Q: The target is an NAD-dependent epimerase/dehydratase family protein from Pseudomonadota: MTKLLLAGATGMVGTAALARLLADARVTQVVAPTRRALAPHAKLLNPITTIADLPHHADWWAVDGAICALGTTRAQTPDPSAYRRIDHDYPLTIATLVRKHGATRFALVSSAGADARSRFAYTRLKGELEDAIGSLDFPSLTIARPGMLGGERSEHRSMEKNLLTLLRLAAPILPASARINPASTVADLLVEAALNGAPGRHVITTAQIARAADTRG

The starting design is a 63-residue minibinder: DLARLVRELLRRTTIESAEAGDDEDLYLALYVYKAFNGDERQYRDLYEYAMEIYNKKISSRSS

Backbone model:
């Protein structure tokens, strides 16, 4: 029976992942550190944490695997240094702590185009995080690189709702790399990776997420 | 046609994201535009225009 940590449990992917993990009979405990308390659940251990106040010696870092779905937006976090702390430093600290305490499987939500050498600050930051987590030598590391995420409640702040609806309707004429990636599909793929991920480093592309969404219905 | 409508909305979303200083949505709109539209020159023109707007927005935000 498996104990997992979920970082970013309140975001689009994290919300779906949390619901999936709590319902999964293979999972005996979910550790979800959050700033604000989650709804109670028998399987849930919910330490209240902040970036500045992570307890490095807590017993609950000792998990079998972890999922990191942390992230912020420029609108929520306009300050560049705070943005880096939330989107890079905090995820890396969490990955480091679970690895140190014995986690063998790690699953990360990154982004299409993630590349530490990118001119574009967003994809450069994502690539830098991927590289840093890769250096922790998890026996199993899975990285999802979604394009546009879609979900029941989550919206890109600058995206028109009409565009997202139209992309959903137009999906049959879109190449897979241009299709919306459902947050629930990303969550399902990363839950499976954290539970049963194959040895080595694996990247799940935007197109692969879109194709998985077609088959999961 | 549907393809033309998708391209127009992606272009509009790209510019609006740049005006808002929203670099994630700016990148994602450009990424989908490039994947959907195979015309390299149209992509480059939109990219350069949107990045000029974005950089101006970010400059005014930091002052």
């Amino acid at each position: 029976m498996t104990k997992l940590l979920l970082a970013g449990a309140t975001g689009m992917v994290g919300t779906a992942a949390l619901a999936r993990l709590l319902a999964d009979a293979r999972v005996t405990q979910v550790v979800a550190p959050t700033r604000r308390a989650l709804a109670p659940h028998a399987k849930l251990l919910n330490p209240i944490t902040t970036i500045a106040d992570l307890p490095h010696h807590a017993d609950w870092w000792a998990v079998d695997g972890a999922i990191c779905a942390l992230g912020t937006t420029r609108a929520q976090t306009p300050d560049p240094s705070a943005y880096r702390r939330i989107d890079h430093d905090y995820p890396l600290t969490i990955a480091t702590l679970v690895r140190k305490h014995g986690a063998t499987r790690f699953a990360l939500v990154s982004s299409a185009g993630a590349d530490a050498r990118s001119r574009f600050a967003y994809t450069r930051l994502k690539g830098e995080l991927e590289d840093a987590i890769g250096s922790l030598d998890f026996p199993s590391l899975t990285i999802a690189r979604p394009g546009m995420l879609g979900g029941e409640r989550s919206e890109h702040r600058s995206m028109e709702k009409n565009l997202l609806t139209l992309l959903r309707l137009a999906a049959p004429i879109l190449p897979a790399s241009a299709r919306i990636n459902p947050a629930s599909t990303v969550a399902d793929l990363l839950v499976e990776a954290a539970l049963n991920g194959a040895p080595g480093r694996h990247v799940i592309t935007t197109a692969q997420i879109a194709r998985a969404a077609d088959t999961r219905g | 046609d549907l393809a033309r409508l998708v391209r127009e909305l992606l272009r509009r979303t790209t510019i609006e994201s740049a005006e808002a200083g929203d670099d994630e949505d700016l990148y994602l709109a450009l990424y989908v535009y490039k994947a959907f539209n195979g015309d390299e020159r149209q992509y480059r023109d939109l990219y350069e225009y949107a990045m000029e707007i974005y950089n101006k927005k970010i400059s005014s935000r930091s002052s």

How does it sit?

A: All structures and binding effects here are computed, not measured. Binder helix 2 lies against target F120, Y122, T123 and M148. Helix 1 covers the target's hydrophobic L163 and L166, and helix 3 reaches F120 through binder M51. Throughout, residues numbered above 63 are the target's, and the rest are the binder's.

Q: Call the best design so far the template. Against it, is the variant with E16→Y and D25→Q better, worse or tied?

A: Predicted to be far worse, with no reliable pose. E16 sits unfavorably near E160, but D25 hydrogen-bonds to H156 and the backbone of R157 and S158. Disturbing those bonds may outweigh any relief from repulsion.

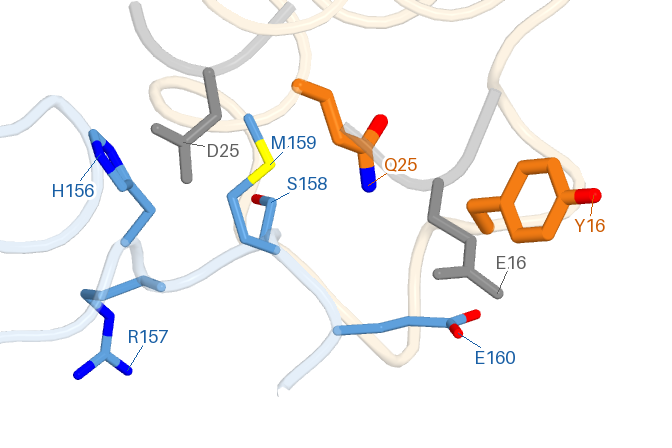
E16→Y and D25→Q overlaid on the template's pose near target H156 to E160, with old side chains gray, new ones orange and target residues blue. Each close-up shows one of several predicted models, with close polar atoms joined by dashes; some don't hold up in repeat predictions, and the text doesn't count them.

Q: Would A20→L tighten or loosen the grip?

A: Loosen it greatly, in a prediction that yields no dependable pose. A20 just grazes S158, so leucine may lack room.

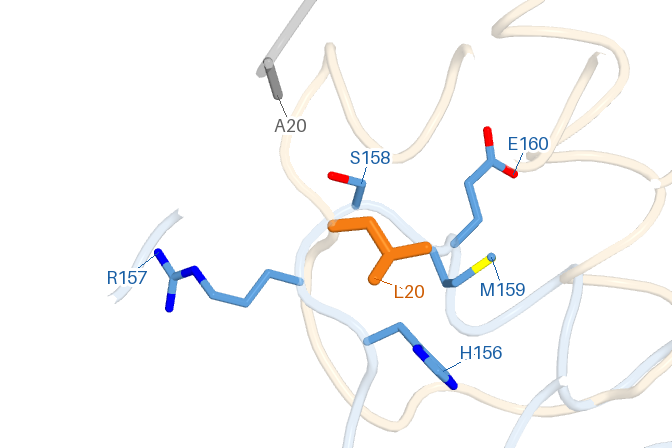
A20→L overlaid on the template's pose near target S158 and M159.

Q: Is the Y47→E variant a better binder?

A: Yes, it is predicted to be better, and becomes the template. On helix 3, tyrosine has no lasting partner, whereas glutamate forms a salt bridge with R119, the likely source of the gain. The pose shifts, bringing L30 onto F120 and drawing L2 and L5 off L166.

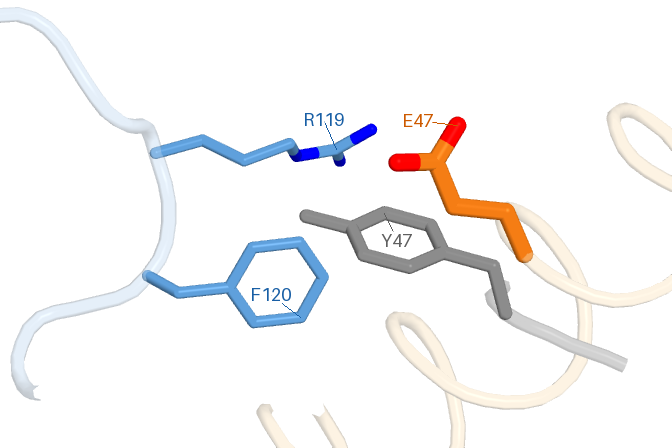
Y47→E beside target R119 and F120.

Q: How would D23→N, A29→Y, Y31→Q and M51→W change engagement?

A: They sharply weaken predicted engagement, leaving the pose uncertain. The edits remove the charge D23 pairs with R74 and the Y31 ring lying against A112, S177 and T206, while adding bulk at 29 and 51. Any could be responsible.

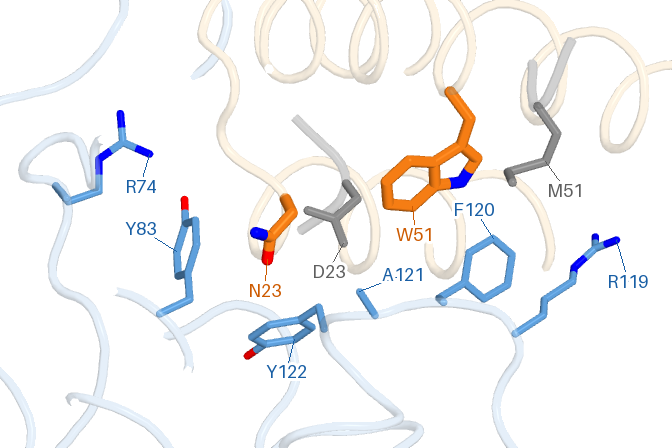
D23→N and M51→W near target R74, R119, F120 and Y122.

Q: Better, worse or tied for D23→E with L28→R?

A: Better, as modelled, and both enter the template. The longer E23 gives up R74 to lie against F120 and hydrogen-bond to the backbone of A121 as well as Y122. R28 keeps leucine's contact with M148 and adds hydrogen bonds to Y122 and the G147 backbone. Either edit may drive the gain.

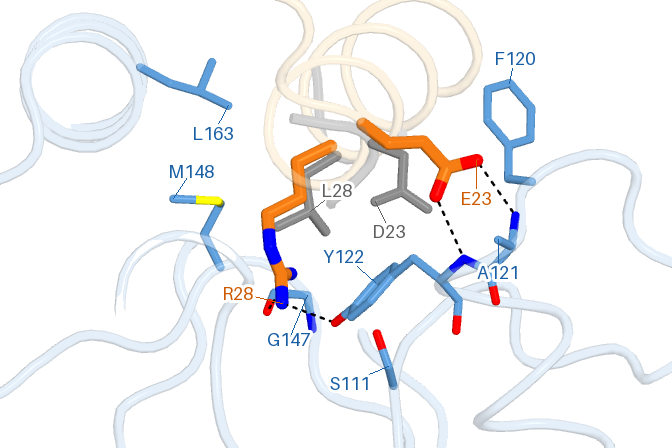
D23→E and L28→R among target A121, Y122, G147 and M148.

Q: Would M51→E tighten or loosen the grip?

A: The predicted grip is far looser. Methionine rests on R119 and F120. Glutamate makes a salt bridge with R119 but leaves F120, and E23 loses its bond to Y122. Charge pairing seems a poor substitute for hydrophobic packing here.

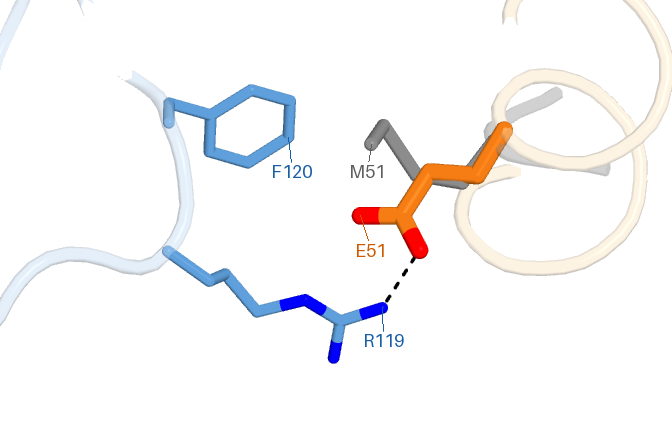
M51→E beside target R119 and F120.

Q: Do A3→M and E47→I make a better binder?

A: No, a poorer one is predicted. Position 3 only brushes I173 either way. I47 trades the R119 salt bridge for contact with F120, and M51 also leaves R119, making the edit at 47 the likelier cause.

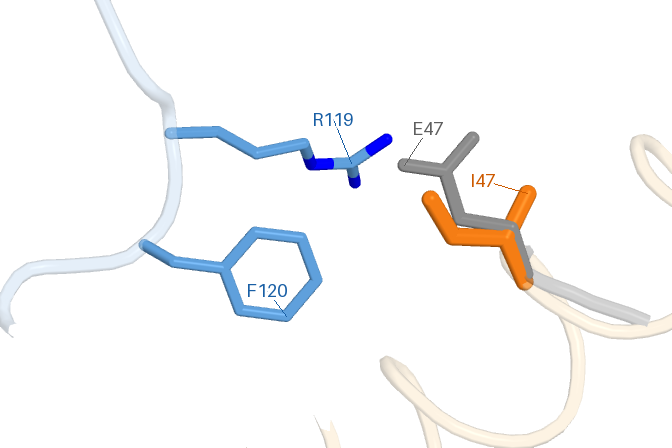
E47→I beside target R119 and F120.

Q: How would M51→S change engagement?

A: It weakens computed engagement. Serine hardly reaches F120 and loses R119. Although E47 now contacts F120, that apparently cannot replace methionine's long nonpolar side chain.

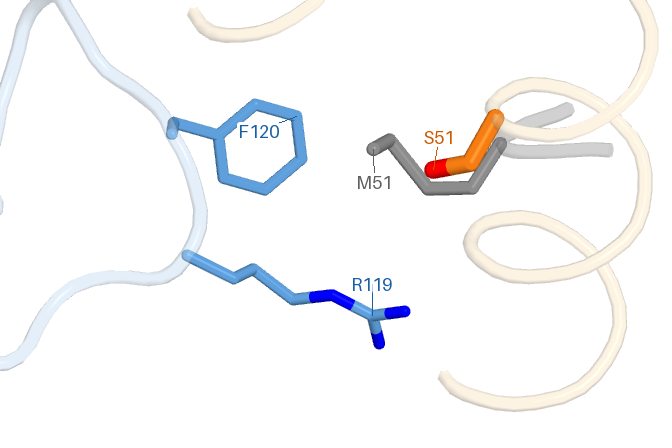
M51→S beside target R119 and F120.

Q: Better, worse or tied for L9→S with D22→N?

A: About tied in the prediction, so the template stays. Serine still meets L166, and loop residue 22 loses only a glancing touch on R157, suggesting little is at stake.

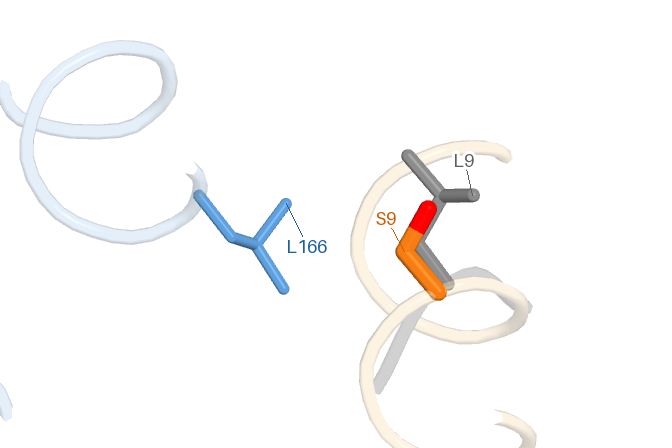
L9→S beside target L166.

Q: Would D22→E, Y27→I, R28→V and F36→M tighten or loosen the grip?

A: Loosen it greatly, as modelled. V28 cannot make arginine's hydrogen bonds to Y122 and G147, I27 loses G113, M36 loses I173, and E22 finds no stable partner. The missing bonds are plausible culprits, but no edit is isolated.

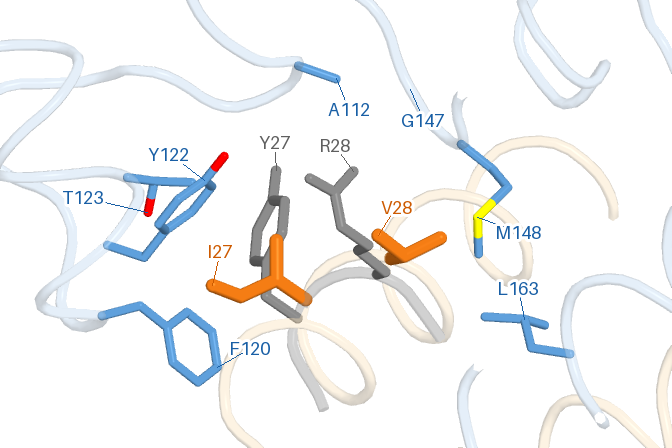
Y27→I and R28→V among target F120, Y122, G147 and M148.

Q: Is the variant with V6→A, E23→P, A35→G and E47→Y a better binder?

A: No, it is predicted to be far poorer, with no trustworthy pose. It removes the glutamates that bond to A121, Y122 and R119, and trims side chains facing L166 and A178. Proline and glycine may also destabilize helix 2.

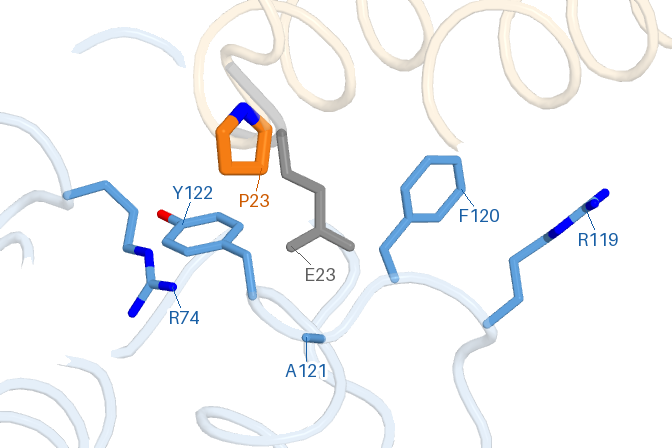
E23→P overlaid on the template's pose near target F120, A121 and Y122.

Q: How would Y27→R and A35→G change engagement?

A: They greatly weaken predicted engagement. R27 still lies against F120, Y122 and T123, but may pay for partly burying a charge. G35 loses alanine's snug contact with S177 and A178, and Y31 loses its bond to S177. Either edit could matter.

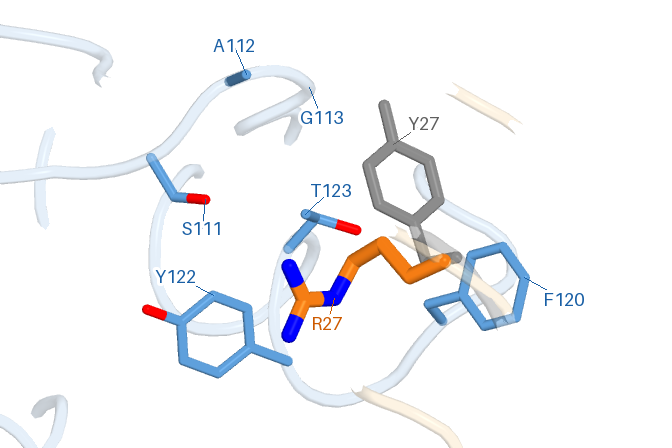
Y27→R among target G113, F120, Y122 and T123.

Q: Better, worse or tied for V32→I with A35→T?

A: Worse, as computed. I32 adds contact with L163, but T35 only skims S177 and A178, and Y31 loses its hydrogen bond to T206. The extra bulk may keep helix 2 from seating closely.

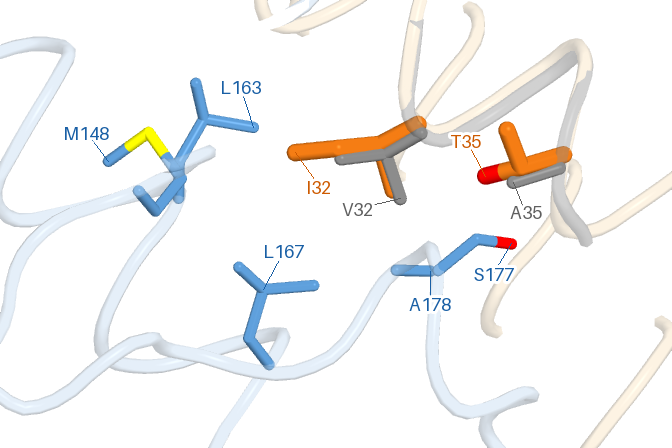
V32→I and A35→T near target L163, L167, S177 and A178.

Q: Would L2→Q, D25→G, A29→S and E48→N tighten or loosen the grip?

A: Likely neither, by the prediction, so the template stays. G25 loses the R157 salt bridge and Q2 eases off I173. Possibly compensating, S29 settles on L163, N48 holds R119 by a hydrogen bond instead of a salt bridge, and E47 gains packing against R119 and F120.

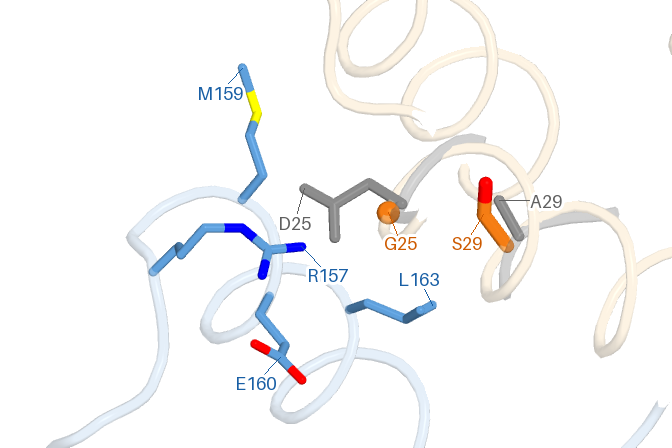
D25→G and A29→S near target R157, M159 and L163.

Q: Do S17→A, E24→R, A29→S and M51→D make a better binder?

A: No, a far poorer one is predicted, in a shifted pose. R24 loses glutamate's hydrogen bond to the R74 backbone. D51 pairs with R119 but puts a charge against F120, perhaps echoing M51→E. Positions 17 and 29 make little contact either way.

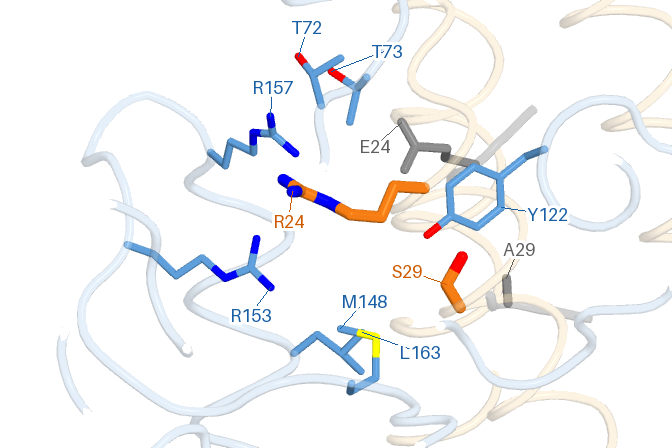
E24→R and A29→S near target T73, Y122, M148 and R157.

Q: How would L2→R, D25→M, Y27→V and M51→Y change engagement?

A: They strengthen predicted engagement, and all enter the template. M25 exchanges the R157 salt bridge for packing across M159, E160 and L163. V27 retains F120, Y122 and T123, Y51 retains R119 and F120, and R2 is peripheral. Broader nonpolar contact may explain the gain, though no edit can be credited alone.

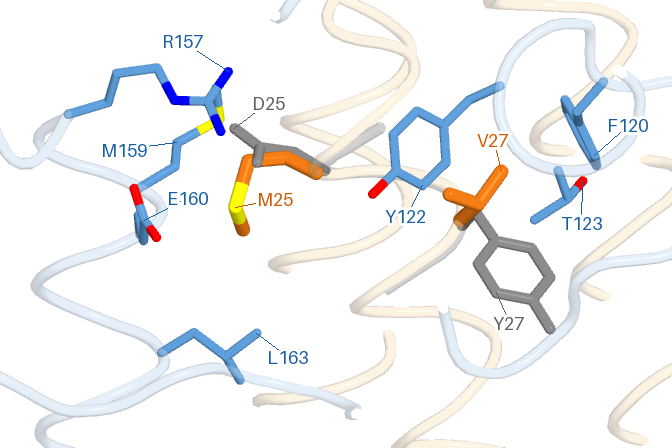
Y27→V and D25→M among target F120, Y122, M159 and L163.

Q: Better, worse or tied for T13→L?

A: Roughly a predicted tie, so T13 stays. On helix 1, leucine keeps L163 and adds N162, without evident benefit.

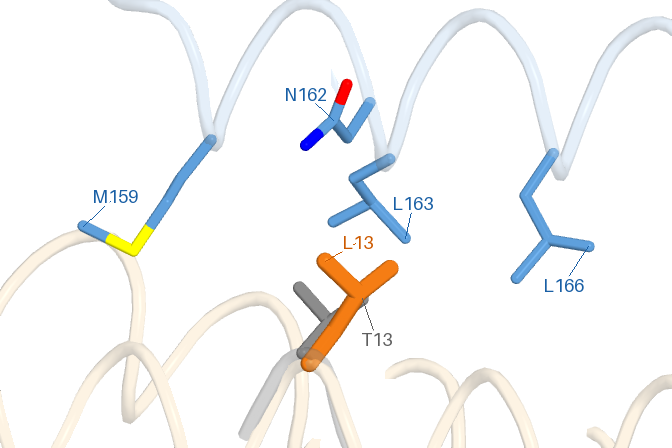
T13→L beside target N162 and L163.

Q: Which design is best overall?

A: The one carrying L2→R, D23→E, D25→M, Y27→V, L28→R, Y47→E and M51→Y. It is predicted to bind far better than the start, with a confidently modelled interface: DRARLVRELLRRTTIESAEAGDEEMLVRALYVYKAFNGDERQYRDLEEYAYEIYNKKISSRSS

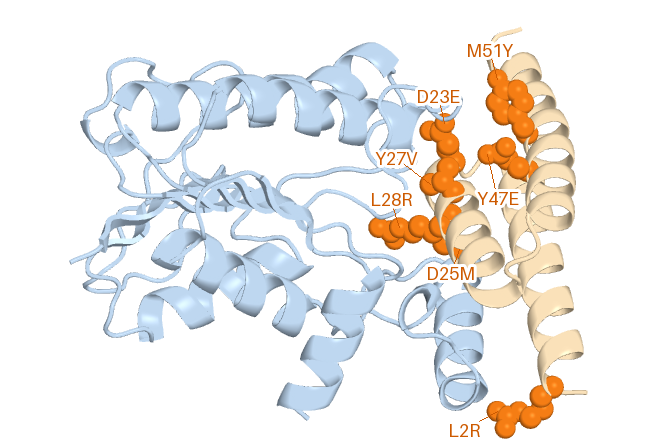
The final complex, with the target pale blue, the binder pale orange and side chains differing from the start as orange spheres.

Q: What does this target want from a binder?

A: The predictions favor surrounding target F120 with nonpolar side chains at binder 26, 27 and 30, plus methionine or tyrosine at 51. Acids suit 47 and 48 near R119, although in the final model E48 makes the salt bridge and E47 rests on F120.

They also favor E23 against the A121 and Y122 backbone, R28 on M148 and M25 along M159 and L163. All three arrive in combined edits, and R28's hydrogen bonds are absent from the final model. Y31, V32, A35 and F36 seat the rest of helix 2, while helix 1 tolerates the substitutions at 2, 9 and 13.

The clearest things to avoid are leucine at 20 and glutamate or serine at 51. Less certainly, the predictions disfavor replacing A35 or E47, or putting proline at 23.